# Mutations in a minibinder designed against a DUF2442 protein

The target was the DUF2442 domain-containing protein from Acidithiobacillus caldus.

Target sequence: MSLHIVQLEVVPTNDDQRLLRLVFSNGESGVVNLADELDGPVFGPLFQRGRFSEATLHPLFRTVTWPNGADLAPEFLLDLLRRQRGHAA

Starting binder sequence: PPKFLIRVPLPRPGGSLAEAALPGPPPPKGHVILKAESDEEAMRVLREILSFQYSREELERMSADELIEAAEELVRRGKIYVQVVKLQ

Backbone model:
Amino acid sequence: MSLHIVQLEVVPTNDDQRLLRLVFSNGESGVVNLADELDGPVFGPLFQRGRFSEATLHPLFRTVTWPNGADLAPEFLLDLLRRQRGHAA
Amino acid sequence: PPKFLIRVPLPRPGGSLAEAALPGPPPPKGHVILKAESDEEAMRVLREILSFQYSREELERMSADELIEAAEELVRRGKIYVQVVKLQ
Repeated sequence: MSLHIVQLEVVPTNDDQRLLRLVFSNGESGVVNLADELDGPVFGPLFQRGRFSEATLHPLFRTVTWPNGADLAPEFLLDLLRRQRGHAA
Repeated sequence: PPKFLIRVPLPRPGGSLAEAALPGPPPPKGHVILKAESDEEAMRVLREILSFQYSREELERMSADELIEAAEELVRRGKIYVQVVKLQ
């Protein structure tokens, strides 16, 4: 079975972090900070708190997606989760 | 309402869908989900993506279903990254 997202929650913040709580199909779970990943013409606008909070689990692709068509790969998100846990401070 | 969803790695500015769909290291971070509201829109996108493998003449003879089947075969062979979902 391919890796996919099974659960998504936008975690509210008062600062410049952009947090998603994710559960992956392999059983791993945790919170990723996407603030440094929201750049460029497609992802940059999503840094706005109101836009970021529109993240949903795509019912067909099982990915994190936004209304503008932006999509983050589960493999990227899992790698990000693992890297951020490895740098926990 | 769209008839097809086409999920492809995000093209670079000035780049093409064909280049974006080709495999490269590392795996893509981001994608875009394209919504095609007709067979013709889906066919135009798929012909561009498949142009590295098929001639223009071959692509023009293929139906939407044939283009989707060809794309799915190339995905299975690891030659491109694209996901196509046909909606009602």

All structures and binding outcomes were computed predictions of the interface, and none was tested by experiment.

Mutant 1. R7P replaced Arg7 in the binder's first strand, which lay against target Phe61 and formed a salt bridge with target Asp71. The predicted effect on binding was negative, and the starting design remained the running best. The mutant could not be placed reliably on the target. Proline has neither a charge nor a backbone NH, so it may have both removed the salt bridge and disturbed the strand.

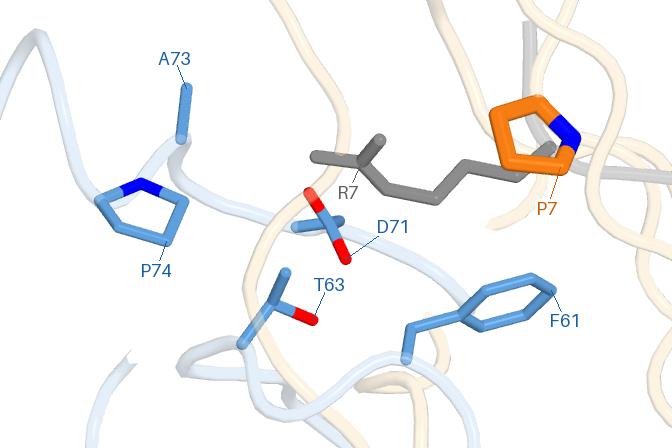
R7P overlaid on the earlier design's pose, with the old side chain in gray, the new one in orange and target residues, including Phe61 and Asp71, in blue. Throughout, dashed lines are the polar contacts of just the one model drawn; a bond that most other predictions lack is treated as absent in the text.

Mutant 2. R7I+V85L changed Arg7 together with Val85, a third-strand binder residue that also touched target Phe61. Compared with the running best, this binder showed a loss of predicted affinity and was dropped. Its binding mode was uncertain. Both new side chains could in principle suit an aromatic neighbour, but neither could pair with the charge of target Asp71.

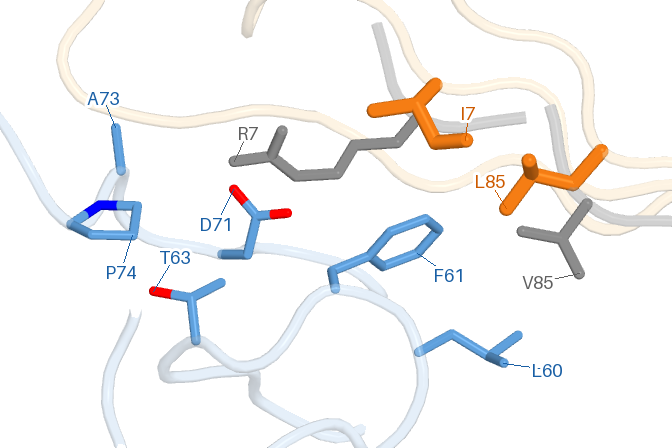
R7I+V85L, shown with target Leu60, Phe61 and Asp71.

Mutant 3. L5Q+R7T put neutral polar residues in place of Leu5 and Arg7, which both met target Phe61 from the binder's first strand. The pair rendered the binder less potent in the prediction and was not kept. No dependable bound arrangement emerged. Losing hydrophobic cover for Phe61, the charge facing target Asp71, or both could have been responsible.

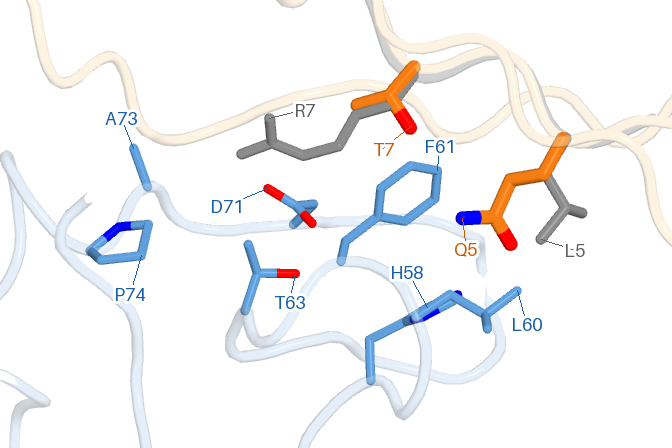
L5Q+R7T overlaid on the earlier design's pose, with target His58, Phe61 and Asp71.

Mutant 4. R7I was tried alone, removing the arginine that contacted target Phe61 and Asp71. Modelled binding dropped, and the starting design stayed in place. Again the binder had no well-defined position on the target. Because isoleucine generally suits a strand, the result pointed to a need for arginine's charge or reach, beyond simply preserving the backbone.

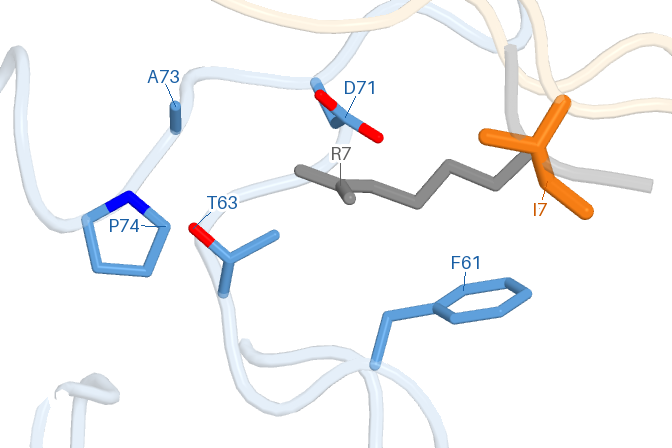
R7I, shown with target Phe61, Thr63 and Asp71.

Mutant 5. L10V shortened a binder loop residue that rested on target Val42 and Phe43. The effect on predicted binding was strongly positive, and this mutant became the running best. Val10 kept both contacts. Elsewhere, binder Lys29 gained contact with target Phe43, and the backbone of binder His31 gained a hydrogen bond to target Asp71. Binder Arg7 and Ile33 no longer packed against Asp71, although the salt bridge survived. The smaller side chain may have let neighbouring parts of the binder settle more favorably.

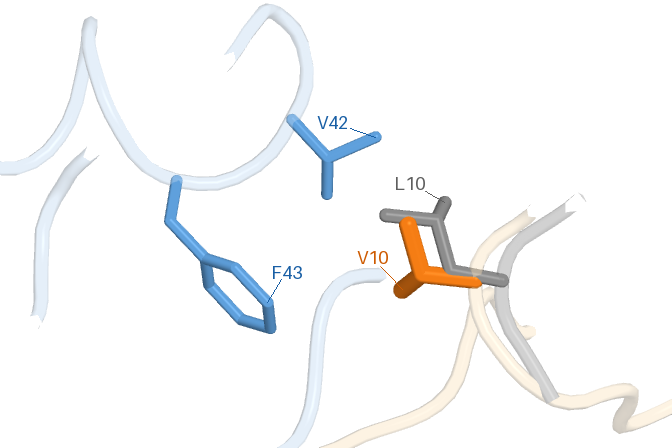
L10V, shown with target Val42 and Phe43.

Mutant 6. A64V enlarged a residue in the binder's fourth helix that had no persistent contact with the target. Relative to the running best, now carrying L10V, the mutant lost predicted affinity and was set aside. Val64 made no lasting contact either, so the interface contacts did not explain the result.

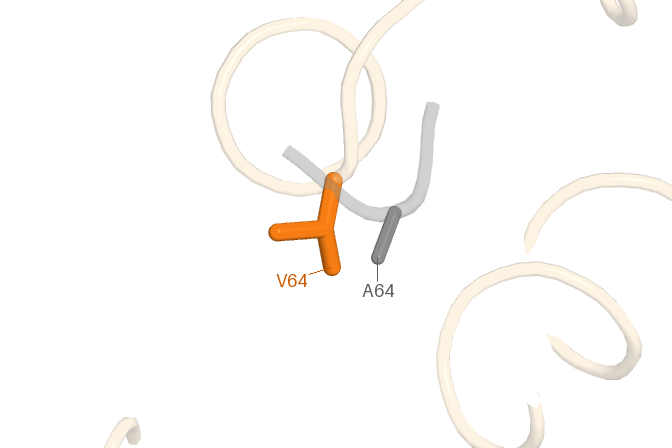
A64V, with no target residue near enough to be drawn.

Mutant 7. Q83S shortened Gln83, which touched target Phe61 from the binder's third strand. The mutation made the binder less potent in the model and was not retained. Ser83 still reached Phe61, and binder Ile33 regained contact with target Asp71. Serine probably covered less of the aromatic ring than the longer glutamine had.

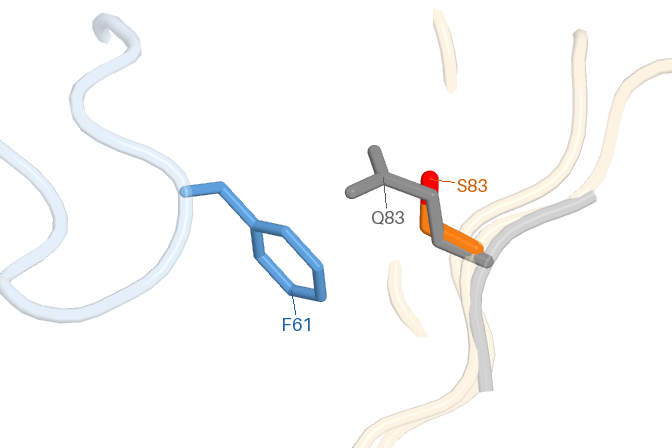
Q83S, shown with target Phe61.

Mutant 8. I33K+V85F altered two binder residues bordering target Phe61. Ile33, in the second strand, also touched target Gly69 and shared a backbone hydrogen bond with it. When the pair was tried, modelled binding fell sharply, and it was discarded. Lys33 kept those contacts and added hydrogen bonds to target Thr65 and the Gly69 backbone, plus a salt bridge with target Asp71. Phe85 met Phe61, but binder Gln83 lost its contact there. Partly burying a charge or crowding the ring may have outweighed the new polar bonds.

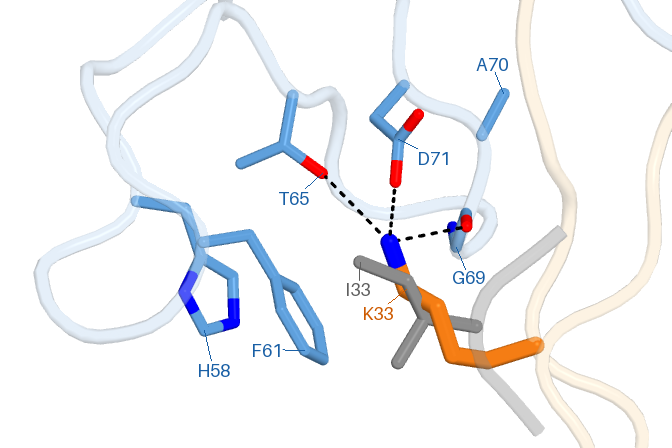
I33K, shown with target Phe61, Thr65, Gly69 and Asp71.

Mutant 9. R7K+G30T changed the binder's Arg7, partner of target Phe61 and Asp71, and its second-strand Gly30, which only grazed target Phe43, Asp71, Leu72 and Ala73. The computed effect on binding was strongly negative, and neither mutation was kept. Lys7 preserved arginine's contacts, Thr30 leaned on Phe43, and binder Val32 and Ile33 gained contacts with target Gly69 and Asp71, respectively. However, binder Lys29 lost its salt bridges with target Glu37 and Asp39 and its hydrogen bond to the Glu37 backbone. Threonine may have displaced its neighbour, although a cost from R7K could not be excluded.

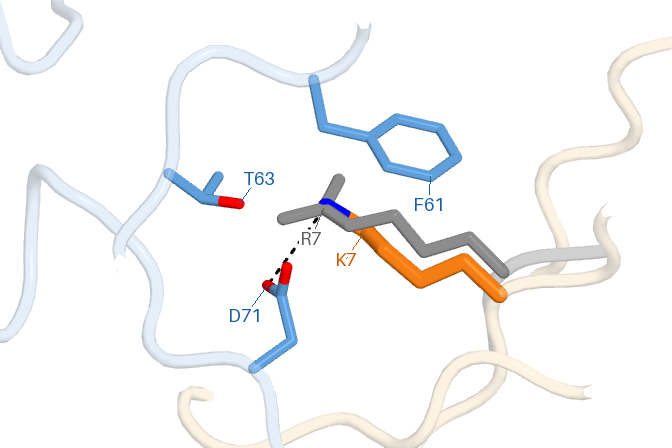
R7K, shown with target Phe61, Thr63 and Asp71.

Mutant 10. K29I+V85I replaced the binder's Val85, beside target Phe61, and its loop residue Lys29. On the target, this lysine paired with Glu37 and Asp39, lay along Phe43, Leu72 and Phe76, and hydrogen-bonded to the backbones of Glu37 and Ala73. Against the running best, the mutant showed lower predicted affinity and was dropped. Ile29 retained only the Ala73 bond and the Phe76 contact, while Ile85 reached target Leu60 as well as Phe61. Losing lysine's interactions was the likelier cause, though it was not isolated.

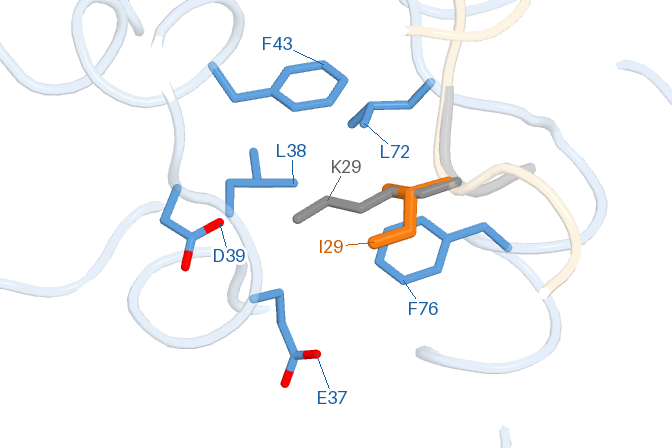
K29I, shown with target Glu37, Asp39, Phe43 and Phe76.

Mutant 11. V10I+Q83H changed the binder's Val10, on target Val42 and Phe43, and its Gln83, on target Phe61. Together they rendered the binder much less potent in the prediction, and the running best stood. Both new residues kept the same partners, and binder Ile33 gained contact with target His58, so the contacts offered little explanation. Extra bulk at position 10 may have undone the benefit of valine, or the rigid histidine may have fitted poorly.

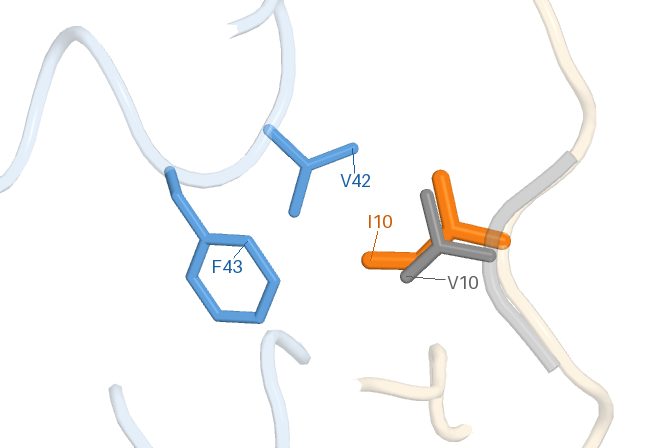
V10I, shown with target Val42 and Phe43.

Mutant 12. R7Y+G30Y introduced tyrosines at the binder's Arg7, which contacted target Phe61 and Asp71, and Gly30, which skimmed target Phe43 and Asp71 through Ala73. With this pair, modelled binding dropped steeply, and it was not carried forward. The complex was too uncertain for contacts to be assigned. Removing the positive charge and forcing a large ring into glycine's space were both plausible causes.

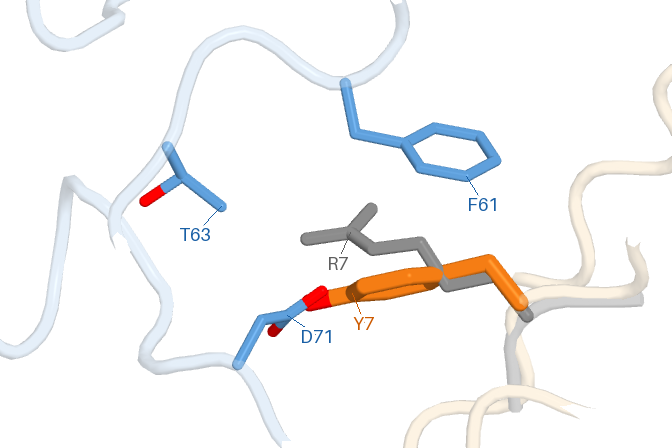
R7Y overlaid on the earlier design's pose, with target Phe61, Thr63 and Asp71.

Mutant 13. F52Y+Y81R changed Phe52 in the binder's second helix and Tyr81 in one of its loops, neither of which consistently touched the target. The predicted effect on binding was positive, and both joined L10V in the running best. Tyr52 and Arg81 also lacked stable target contacts, leaving the gain unexplained at the interface. An influence on the binder's fold or overall charge was possible, but neither mutation could be credited individually.

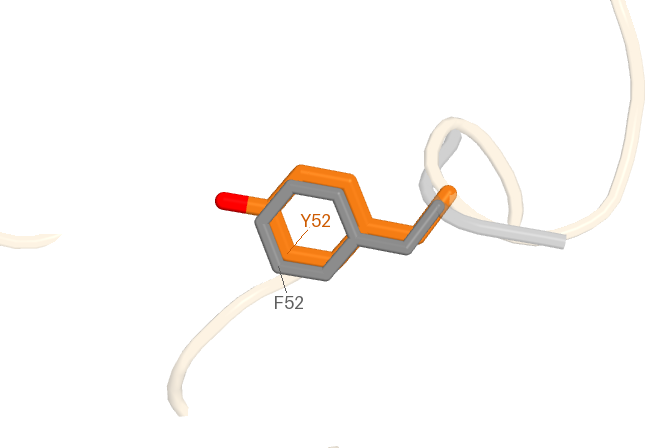
F52Y, with no target residue near enough to be drawn.

Mutant 14. V10M+I33V lengthened the binder residue on target Val42 and Phe43 and shortened the one on target Phe61 and Gly69. Compared with the new running best, the mutant showed a large loss of predicted affinity and was rejected. Met10 additionally reached target Ala70, and binder His31 gained contact with target Ala73. Val33 kept Phe61 and the backbone bond to Gly69 but no longer packed against that glycine. Position 10 may have been overfilled, position 33 underfilled, or both.

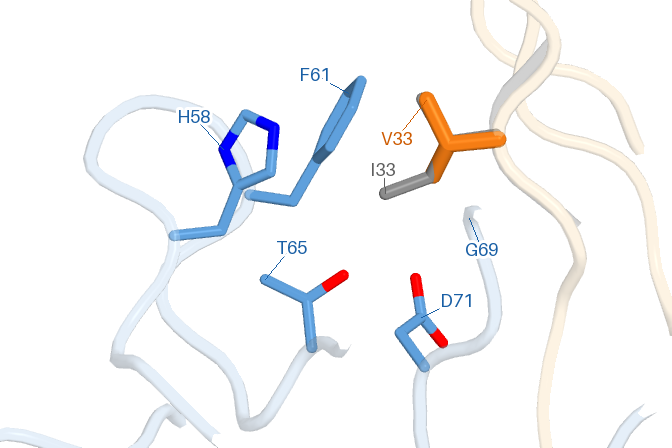
I33V, shown with target His58, Phe61 and Gly69.

Mutant 15. A21R+K29R placed arginines at Ala21, in the binder's first helix and without regular target contact, and at Lys29, which bridged target Glu37 and Asp39. The pair left the binder far less potent in the model and was not adopted. Arg29 kept most of lysine's interactions but lost the salt bridge and packing with Glu37. Binder Val32 and Ile33 gained contacts with target Gly69 and Asp71, respectively. The broader arginine head may have fitted the acidic site less well, although A21R could also have contributed.

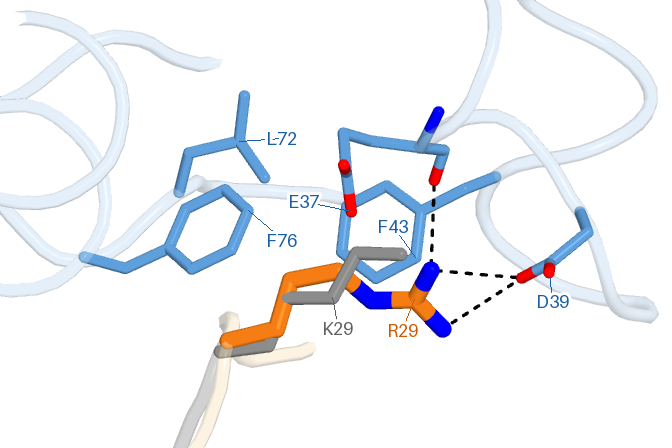
K29R, shown with target Glu37, Asp39, Phe43 and Phe76.

Mutant 16. L5V was tried alone, shortening the binder's first-strand leucine that lay against target Phe61. Computed binding fell markedly, so Leu5 was retained. Val5 still touched Phe61, and no other contact changed to account for the drop. Leucine's longer reach probably gave closer packing against the ring.

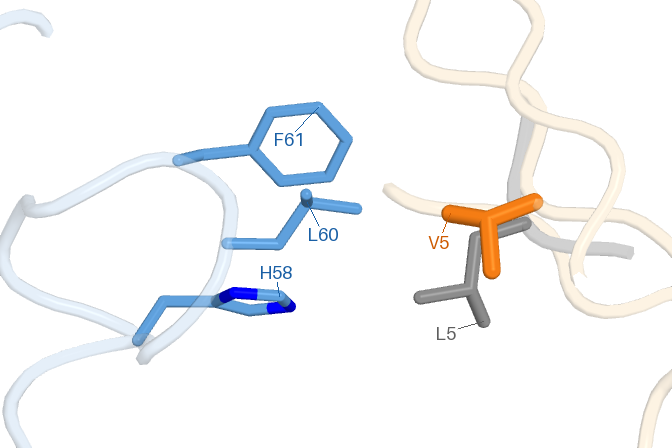
L5V, shown with target His58, Leu60 and Phe61.

Mutant 17. G30A+V32Y enlarged two residues of the binder's second strand: Gly30, in glancing contact with target Phe43 and Asp71 through Ala73, and Val32, which sat against target Val42. The effect on expected binding was strongly negative, and the pair was discarded. No reliable placement on the target was found. This strand had hydrogen-bonded directly to the target's backbone, so added bulk at either position may have held the chains apart.

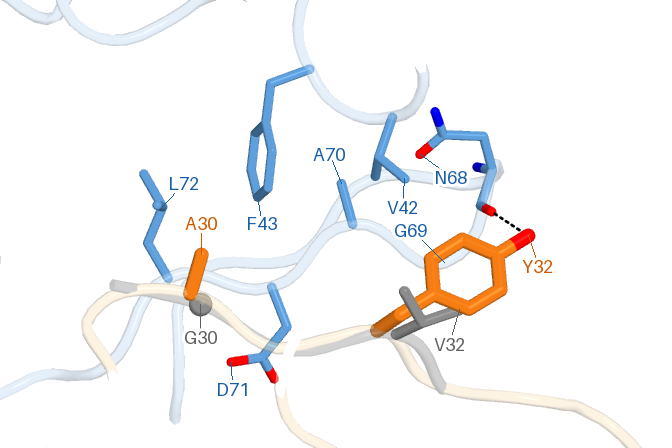
G30A+V32Y, shown with target Val42, Phe43, Asp71 and Leu72.

Mutant 18. K29Y+L87Y replaced two binder loop residues: Lys29, the partner of target Glu37 and Asp39, and Leu87, which only brushed target Leu60. In comparison with the running best, predicted affinity was much lower, and neither mutation was kept. Tyr29 maintained contact with target Phe43, Leu72 and Phe76 and the backbone bond to target Ala73, but lost both acidic partners. Tyr87 remained marginal, while binder Val85 gained contact with Leu60. The result suggested that packing at position 29 could not substitute for charge, though L87Y was not tested separately.

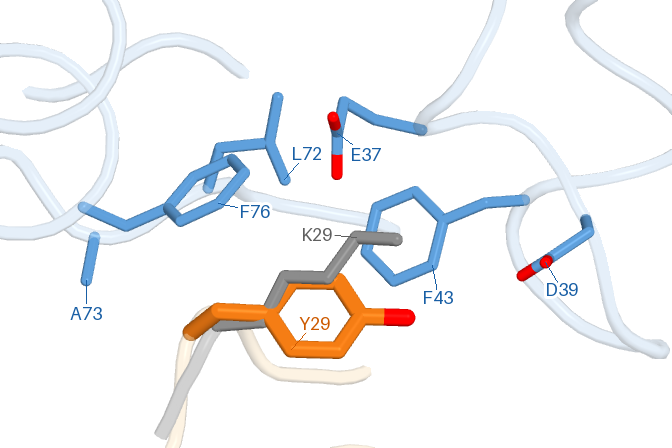
K29Y, shown with target Glu37, Asp39, Phe43 and Phe76.

The best design overall was mutant 13, carrying L10V+F52Y+Y81R. It was predicted to bind far better than the starting design, and its interface was modelled with confidence.

Final binder sequence: PPKFLIRVPVPRPGGSLAEAALPGPPPPKGHVILKAESDEEAMRVLREILSYQYSREELERMSADELIEAAEELVRRGKIRVQVVKLQ

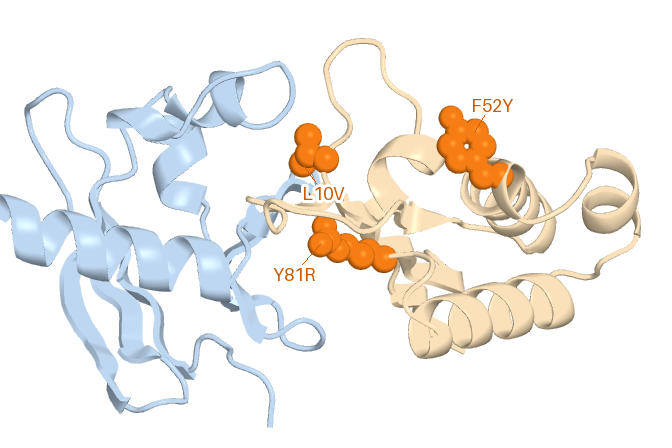
The final complex, with the target in pale blue, the binder in pale orange and the side chains changed by L10V+F52Y+Y81R as orange spheres.

Taken together, the predictions favored a binder whose second strand paired with the target's backbone, through His31 to target Asp71 and Ile33 to target Gly69. Binder Leu5, Arg7, Ile33, Gln83 and Val85 surrounded target Phe61, where side-chain length appeared to matter at positions 5 and 83. Target Val42 and Phe43 were best served by a compact hydrophobic residue, valine, at binder position 10, with binder Val32 also on Val42 and binder Pro13 on target Pro41. The favored charges were Arg7 opposite target Asp71 and Lys29 opposite target Glu37 and Asp39, with the lysine also lying along target Phe43, Leu72 and Phe76.

The predictions argued against replacing binder Arg7, shortening Leu5 or Gln83, or putting valine at position 64. On the weaker evidence of paired mutations, they also disfavored replacing binder Lys29 or Ile33 and enlarging Val10, Gly30, Val32 or Val85. Several mutants gained contacts yet lost predicted affinity, so the modelled target appeared to reward well-sized side chains and preserved charge pairs more than additional contacts.